Scientist: How does an antibody grip a surface where acidic and basic side chains lie among small hydrophobic patches, beside a polar loop? That is the problem at this site on translation initiation factor IF-3 from Gammaproteobacteria.

The target sequence is: VKRFQTARQNLINSEIRAQEVRLKGLEGEQLGIVSLREALEKTEEAGVDLVEISPNEDPPVCRIIDYGKFLYEKSKSSKEQ

The starting Fv is: VH: QVQLQQPGTDLVKPGASVKLSCKASGYTFTLLAMHWVKQRPGQGLEWIGNILAGLGGTNQNEKFKNKATLTVDKSSSTAYMHLSSLTSEDSAVYYCAIRYRGSTYWGQGTTLTVSS VL: DIVMTQSQKFMSTSVGDRVSVTCKASQNVRNYLAWYQQKPGQSPKALIYSASNRQSGVPDRFTGSGSGTDFTLTISDVQSEDLTEYFCEQRYSEPATFGGGTKLEIK

This is the structural model for those sequences.
């Protein structure tokens, strides 16, 4: 079966559905397991985005990071592969 | 059906480096993190860290940050752990594992022996 | 790092008995606790996640209970194949950490 679908986007901000998340900070620091509401509040305070980076973990893992910076890091990781 | 294939053994000399592999099948490789765990006899299990197979980002136990480097090759659905500056303390069984919504699936483990 | 303590390294039991393996966390890990079985020469086999949820394919004689800091894996109607080693793992705070293990032996 051939697949012509584009790679799935990481869910961000209000797209995220989990009740709780494992929250990672801008520099990757662990911020603990918090409610989605708390994660969004911290994201708003930082003026960036909340990005769901591992949706199938328990709980899902999210990172507070500017989405443009996240895409740059994602692109750089793909080249190093 | 999830399978994580690891070579059974590897024998290396002190001071060398080794690259341990974990070939995944039975799921979409890029959707999950690959976790690595060390087990020495009598020392129990130690979480080394994980790598997001799709994104390449890593989370590592501080104890192993200067010992282990985690990478993936998406085209072959294979995760790698590079261990450097090997000593006898690095002799252990190394497992790869994935977690899916709480459930955990383990590879069969690679027994690494560091011996002069 | 959160220390996971399994205070009994060895436990004696008989086929058909009920036995409980305990695990204590040094800090509150809520329900982010897993249990594993490991037979000699084999990789760990996942039994329980989120403190009380059985992984698919695990017999219902295995039950997990507890939350916070005190956790229990209970094996009812012990079978001969259950006479092996059990580990807990917390996944609340990184690094994930494991208990030292409890070996079940024949009485």

Colleague: It has to match charge locally while covering those patches. Every structure and binding effect here is a model's prediction, with nothing measured. Numbering runs sequentially along each chain, without an antibody scheme.

Scientist: Each candidate builds on the current lead, initially the starting design. What does heavy R101E in CDR-H3 do?

Colleague: It makes binding less likely, by the model, and is dropped. Heavy Arg101 makes a backbone-to-backbone hydrogen bond with target Asn56, in that polar loop. Glutamate could offer the same backbone, so the charge reversal is suspect, but the candidate has no reliable placement to inspect.

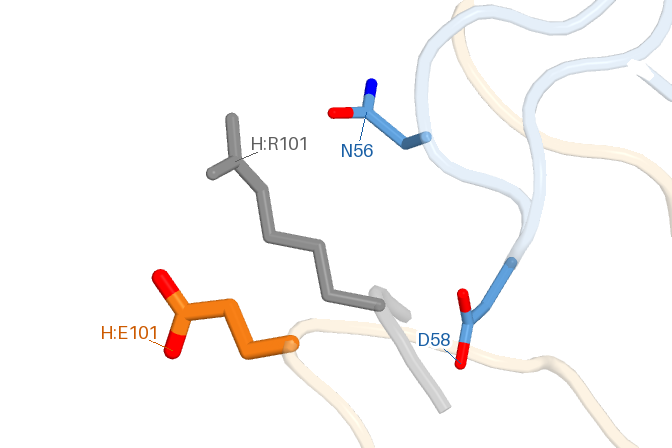
Heavy R101E overlaid on the earlier pose near target Asn56 and Asp58, with the old side chain gray, the new one orange and target residues blue. Here and below, any dashes link polar atoms that lie close in one sampled model; the discussion ignores those that don't recur across predictions.

Scientist: What about heavy H35N in CDR-H1, heavy R101Q and the light framework swap Y49H?

Colleague: That candidate is far less likely to bind, the model says. Heavy His35 and light Tyr49 only graze target Glu57 and Asp58, respectively, so all three swaps border the same loop. Their new contacts are uncertain, and none can be blamed alone.

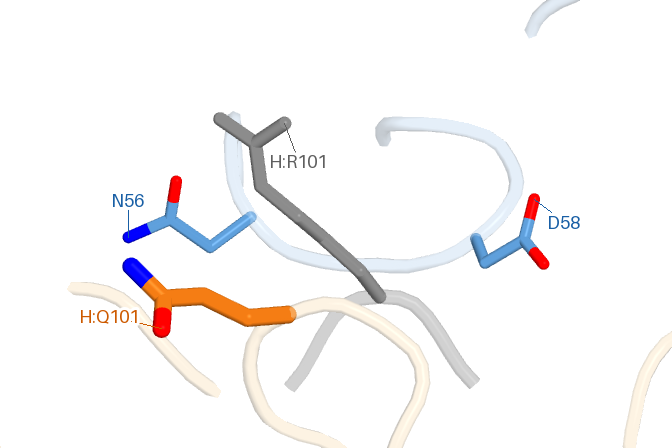
Heavy R101Q beside target Asn56 and Asp58.

Scientist: And light Y32D, S50Y and E94D, one in each light CDR?

Colleague: Predicted binding becomes much less likely. In the lead, light Tyr32 hydrogen-bonds to target Glu20 and lies against Ile33 and Pro59. Light Ser50 bonds to target Asp58, and light Glu94 engages target Lys24 and Gln30. No dependable structure emerges, but aspartate at light 32 would remove an aromatic ring and put acid near acid, a plausible contribution.

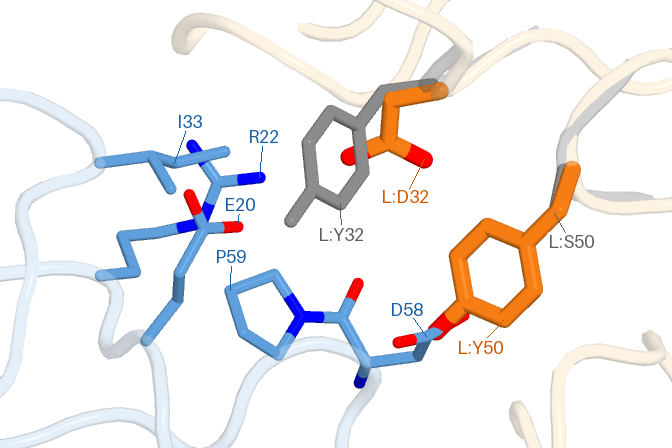
Light Y32D and S50Y overlaid on the earlier pose, with target Glu20, Ile33, Asp58 and Pro59.

Scientist: How does light R30N in CDR-L1 fare alone?

Colleague: The model finds it far less likely to bind. Light Arg30 forms a salt bridge with Glu20 on a target strand. The variant's placement is unresolved, but shorter, neutral asparagine cannot make that bridge, which suggests the charge matters.

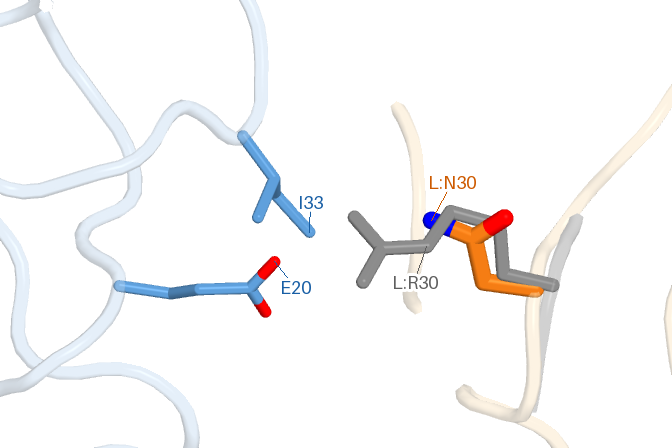
Light R30N overlaid on the earlier pose near target Glu20 and Ile33.

Scientist: Suppose heavy L32I and R99N come with light E94D.

Colleague: Binding is less likely by the model, so the starting design remains the lead. Heavy Leu32 rests against target Asn56, while heavy Arg99 skims Asn56 and Glu57. Shortening light Glu94 might strain its salt bridge to target Lys24, though without a trustworthy structure I cannot separate the effects.

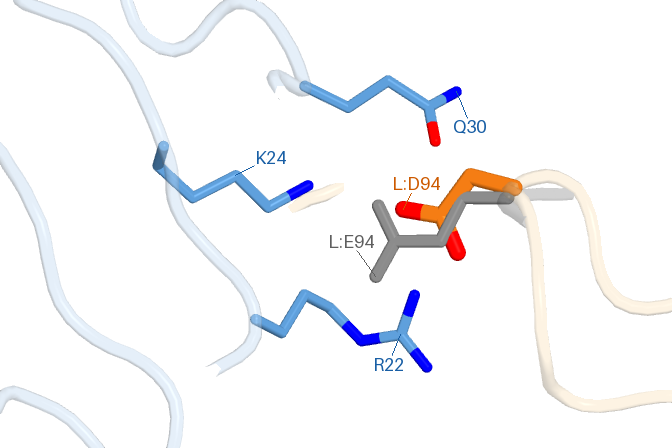
Light E94D overlaid on the earlier pose near target Arg22, Lys24 and Gln30.

Scientist: What happens with heavy Y100F in CDR-H3?

Colleague: It is more likely to bind, by the model, and becomes the current lead. Both rings sit against target Asn56. The tyrosine hydroxyl seems dispensable, but the unchanged contact does not explain the gain.

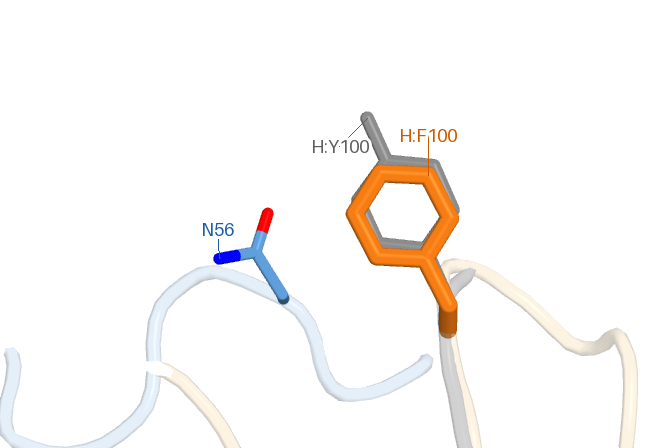
Heavy Y100F beside target Asn56.

Scientist: With heavy Phe100 in place, what does heavy R101E do?

Colleague: The predicted chance of binding falls sharply. Heavy Arg101 still bonds to the backbone of target Asn56 in the lead, while the glutamate version cannot be placed with confidence. The neighboring phenylalanine does not make this swap tolerable.

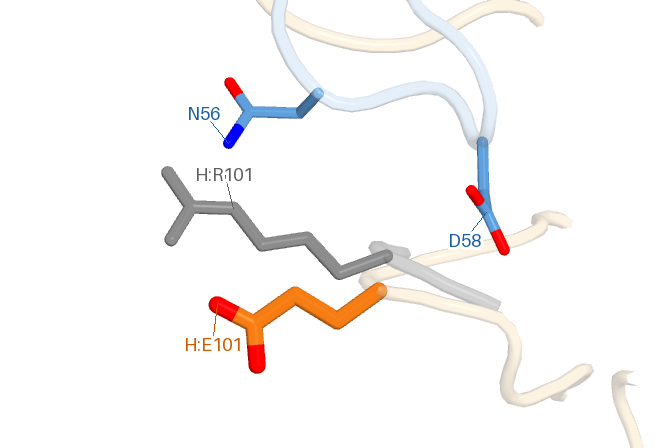
Heavy R101E with target Asn56 and Asp58.

Scientist: And heavy G57D in CDR-H2, together with heavy F100W and R101E?

Colleague: This comes out less likely to bind in the model. Heavy Gly57 has no stable contact, whereas aspartate there makes a salt bridge to target Arg63 but also approaches the like-charged Glu73. Heavy Trp100 and Glu101 only brush target Asn56, losing the backbone bond. Elsewhere, heavy Lys74 gains a hydrogen bond to target Ser78, and light Glu94 trades its bond to target Gln30 for packing. The looser hold on the loop may outweigh the gains.

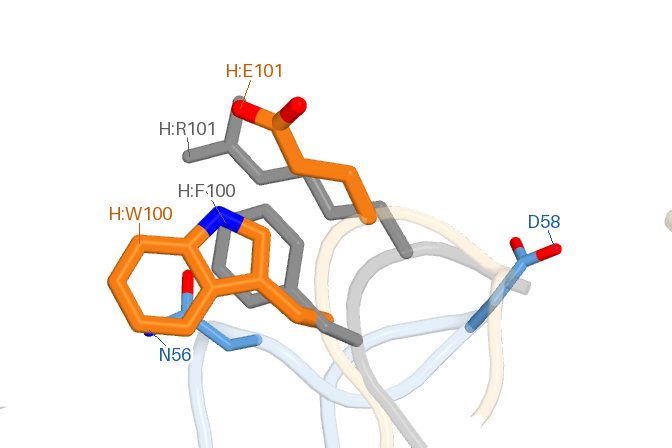
Heavy F100W and R101E near target Asn56 and Asp58.

Scientist: What if heavy G57D is paired with heavy S103P in CDR-H3?

Colleague: The model rates that far more likely to bind, and both swaps enter the lead. Heavy Asp57 now lies against target Lys24 and bridges to Arg63, an acid suited to a basic patch. Heavy 103 has no lasting target contact as either residue, but proline may stiffen its loop. Heavy Leu31 also settles against target Pro55 and Asn56, bonding backbone to backbone with the latter. Meanwhile, light Ser50 loses its bond to target Asp58, and light Glu94 loses its bridge to target Lys24 and its backbone bond to Gln30. Neither swap earns the credit alone.

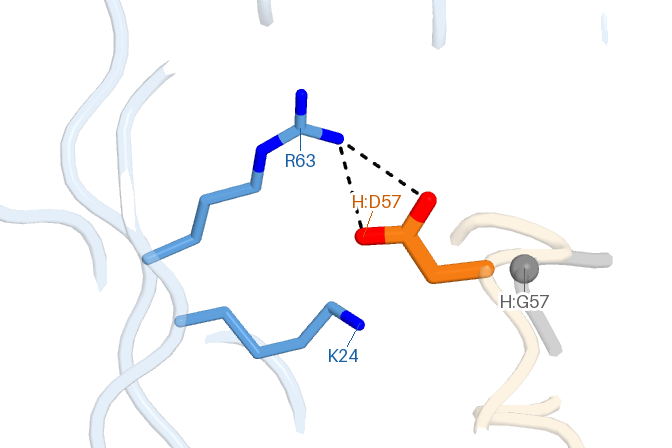
Heavy G57D with target Lys24 and Arg63.

Scientist: How about light S93R in CDR-L3?

Colleague: Binding is predicted to be about as likely as before, so serine stays. Either side chain merely grazes target Arg22, suggesting that this position contributes little in the current lead.

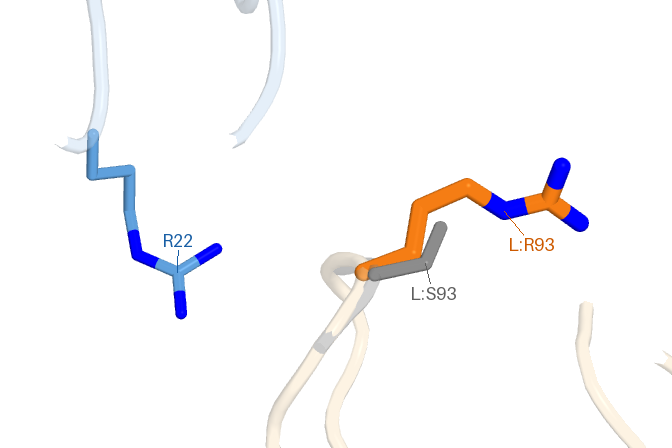
Light S93R beside target Arg22.

Scientist: Take heavy F100W and R101E with light E94D.

Colleague: By the model, that is much less likely to bind. In this lead, heavy Phe100 and Arg101 both press against target Asn56, and the arginine adds a hydrogen bond beyond its backbone pairing. Light Glu94 now bridges to target Arg22 and hydrogen-bonds to Gln30. The swaps put both patches at risk, though the resulting arrangement is uncertain.

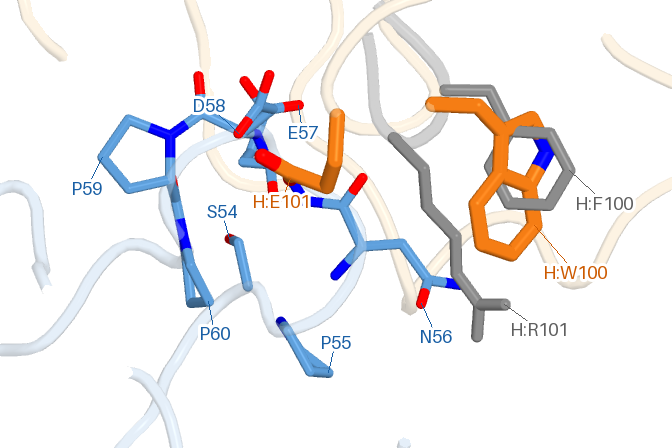
Heavy R101E and F100W overlaid on the earlier pose along target Ser54 through Pro60.

Scientist: And heavy R101E with light S52T and E94D?

Colleague: Again the modelled likelihood of binding drops steeply. Light Ser52, in CDR-L2, has no regular partner on the target. I therefore suspect the swaps facing target Asn56 and Arg22, but there is no firm structure to confirm it.

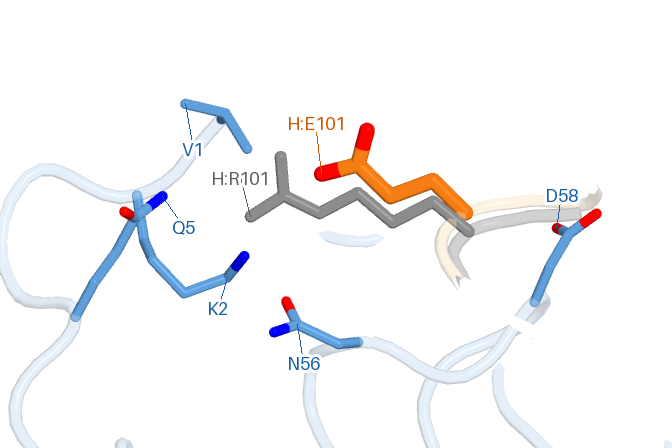
Heavy R101E overlaid on the earlier pose near target Lys2, Gln5, Asn56 and Asp58.

Scientist: What comes of heavy G102V in CDR-H3 plus light E94Y?

Colleague: A candidate far less likely to bind, according to the model. Heavy Val102 rests on target Asp58, which glycine hardly reaches. Light Tyr94 still covers target Arg22 and Gln30, but without glutamate's salt bridge and hydrogen bond, and heavy Leu55 slips off target Glu73. Packing may be a poor substitute for those polar bonds, or valine may restrict a loop that needs glycine's flexibility.

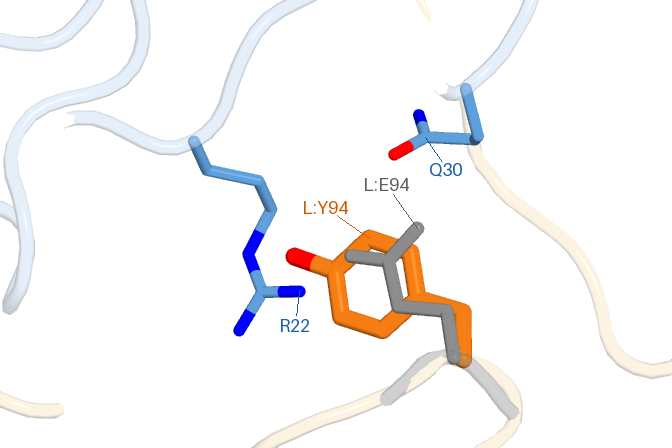
Light E94Y with target Arg22 and Gln30.

Scientist: What about just heavy F100W and R101E?

Colleague: The pair makes predicted binding far less likely, and the lead stands. Both replaced residues hold target Asn56, and with a bulkier ring and a reversed charge there, no convincing complex appears.

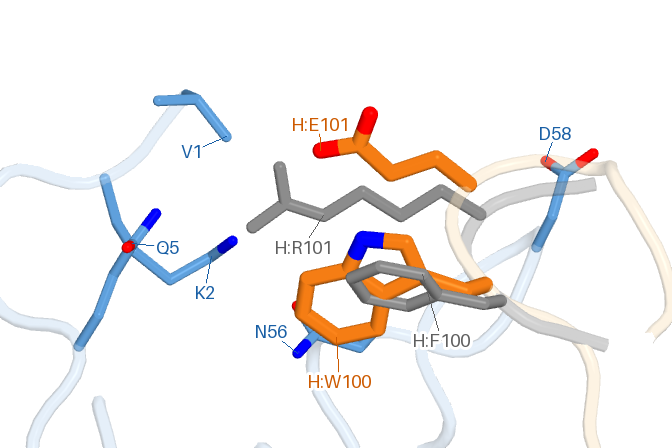
Heavy R101E and F100W overlaid on the earlier pose near target Lys2, Gln5, Asn56 and Asp58.

Scientist: And heavy T28D in CDR-H1 alongside heavy F100W and R101E?

Colleague: This one is more likely to bind than the lead, by the model, and all three swaps carry forward. Heavy Trp100 and Glu101 both lie against target Asn56, keeping the backbone pairing though not arginine's extra hydrogen bond. Heavy Val72 loses a backbone bond to target Gln81. Only T28D separates this from the previous candidate, so it makes the difference in this setting. Yet neither threonine nor aspartate there touches the target consistently, so the contacts leave the rescue unexplained.

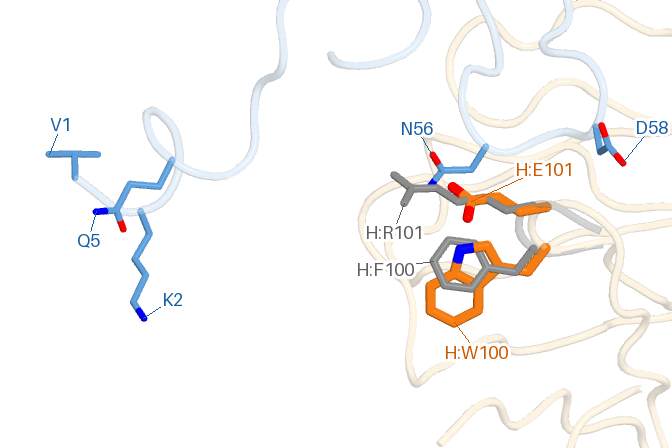
Heavy R101E and F100W with target Val1, Lys2, Gln5, Asn56 and Asp58.

Scientist: What does heavy L32I in CDR-H1 do by itself?

Colleague: It leaves the design much less likely to bind in the model, so leucine stays. Heavy Leu32 covers target Asn56 and Glu57, while isoleucine keeps only Asn56. Heavy Leu31 loses its backbone bond, and heavy Leu52 and Leu55 lose contact with target Val61 and Glu73, respectively. New hydrogen bonds from heavy Asn59 to target Gln30 and heavy Glu101 to target Asn56 do not compensate. Branching closer to the backbone may shift how the heavy chain sits.

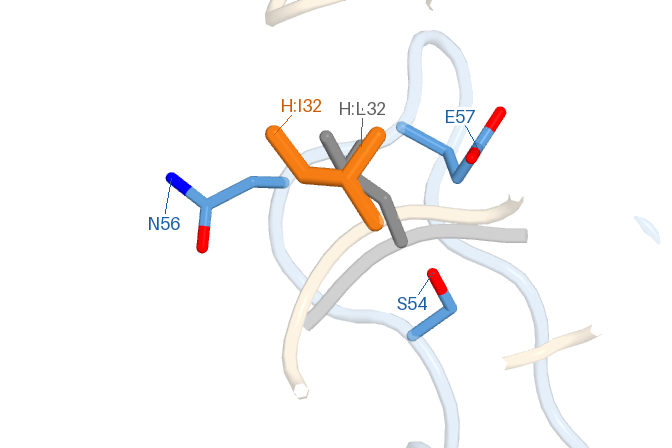
Heavy L32I near target Ser54, Asn56 and Glu57.

Scientist: Consider the heavy reversions D57G and E101R, with light R30K.

Colleague: The model judges binding less likely, and the lead is unchanged. Light Lys30 preserves the bridge to target Glu20, and heavy Arg101 regains its extra bond to target Asn56. But glycine gives up the salt bridges heavy Asp57 now makes with target Lys24 and Arg63, and heavy Asn59 stops packing against that lysine. Losing the aspartate is the likeliest cause, though it is not isolated.

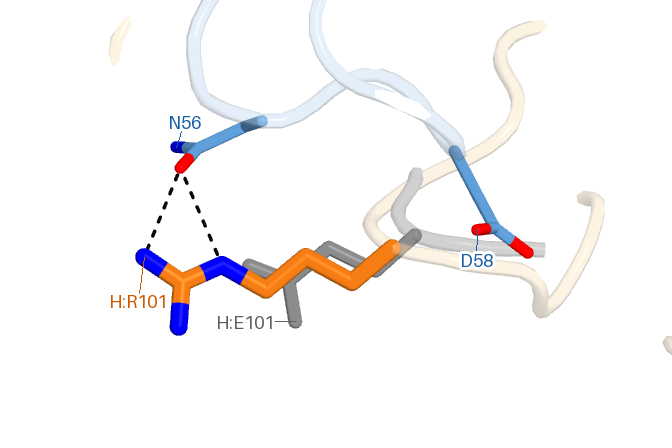
Heavy E101R beside target Asn56 and Asp58.

Scientist: And heavy L31I with light Y32W?

Colleague: Together they are predicted to be far less likely to bind, and neither is kept. Heavy Leu31 fits against target Arg8, Pro55 and Asn56, while light Tyr32 bonds to target Glu20 and covers Ile33 and Pro59. Isoleucine changes the branching, and tryptophan adds bulk while lacking the hydroxyl. Either could spoil the fit, but the new geometry is too uncertain to tell.

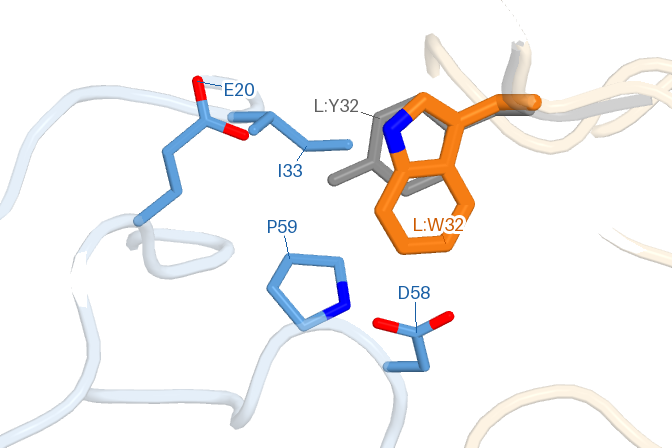
Light Y32W overlaid on the earlier pose near target Glu20, Ile33, Asp58 and Pro59.

Scientist: Which design is best overall?

Colleague: The one carrying heavy T28D, G57D, Y100W, R101E and S103P, with the light chain unchanged. By the model it is far more likely to bind than the start, and its interface is confidently predicted.

Its sequence is: VH: QVQLQQPGTDLVKPGASVKLSCKASGYDFTLLAMHWVKQRPGQGLEWIGNILAGLGDTNQNEKFKNKATLTVDKSSSTAYMHLSSLTSEDSAVYYCAIRWEGPTYWGQGTTLTVSS VL: DIVMTQSQKFMSTSVGDRVSVTCKASQNVRNYLAWYQQKPGQSPKALIYSASNRQSGVPDRFTGSGSGTDFTLTISDVQSEDLTEYFCEQRYSEPATFGGGTKLEIK

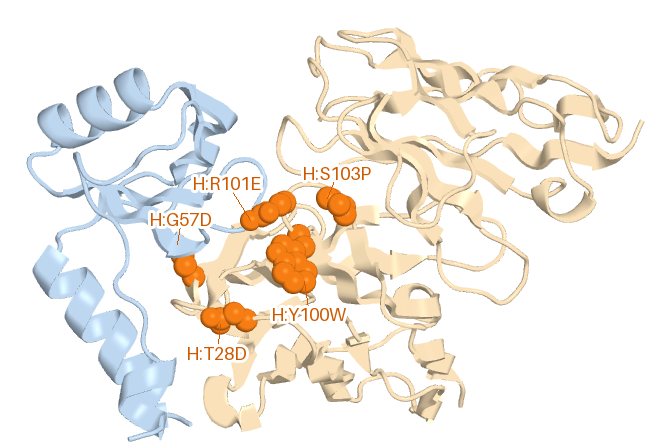
The whole final complex, with the target pale blue, the binder pale orange and side chains that differ from the start as orange spheres.

Scientist: So what does this target want from a binder?

Colleague: The predictions favor a close fit around target Asn56, with leucines at heavy 31 and 32, an aromatic ring at heavy 100, and backbone bonds from heavy 31 and 101. Heavy Leu52 and Leu55 cover the hydrophobic surface around target Ile53, as light Tyr32 and Tyr92 do at target Ile33. They also favor locally matched charges: aspartate at heavy 57 for target Lys24 and Arg63, introduced with heavy Pro103; a positive residue at light 30 for target Glu20; and glutamate at light 94 for target Arg22.

They argue against asparagine at light 30 and isoleucine at heavy 32. Replacing light Tyr32 or Glu94 also looks risky, though that evidence comes only from combined swaps. Avoid heavy Glu101 on its own, since it is favored only with heavy Asp28 and Trp100, in a design already carrying heavy Asp57 and Pro103.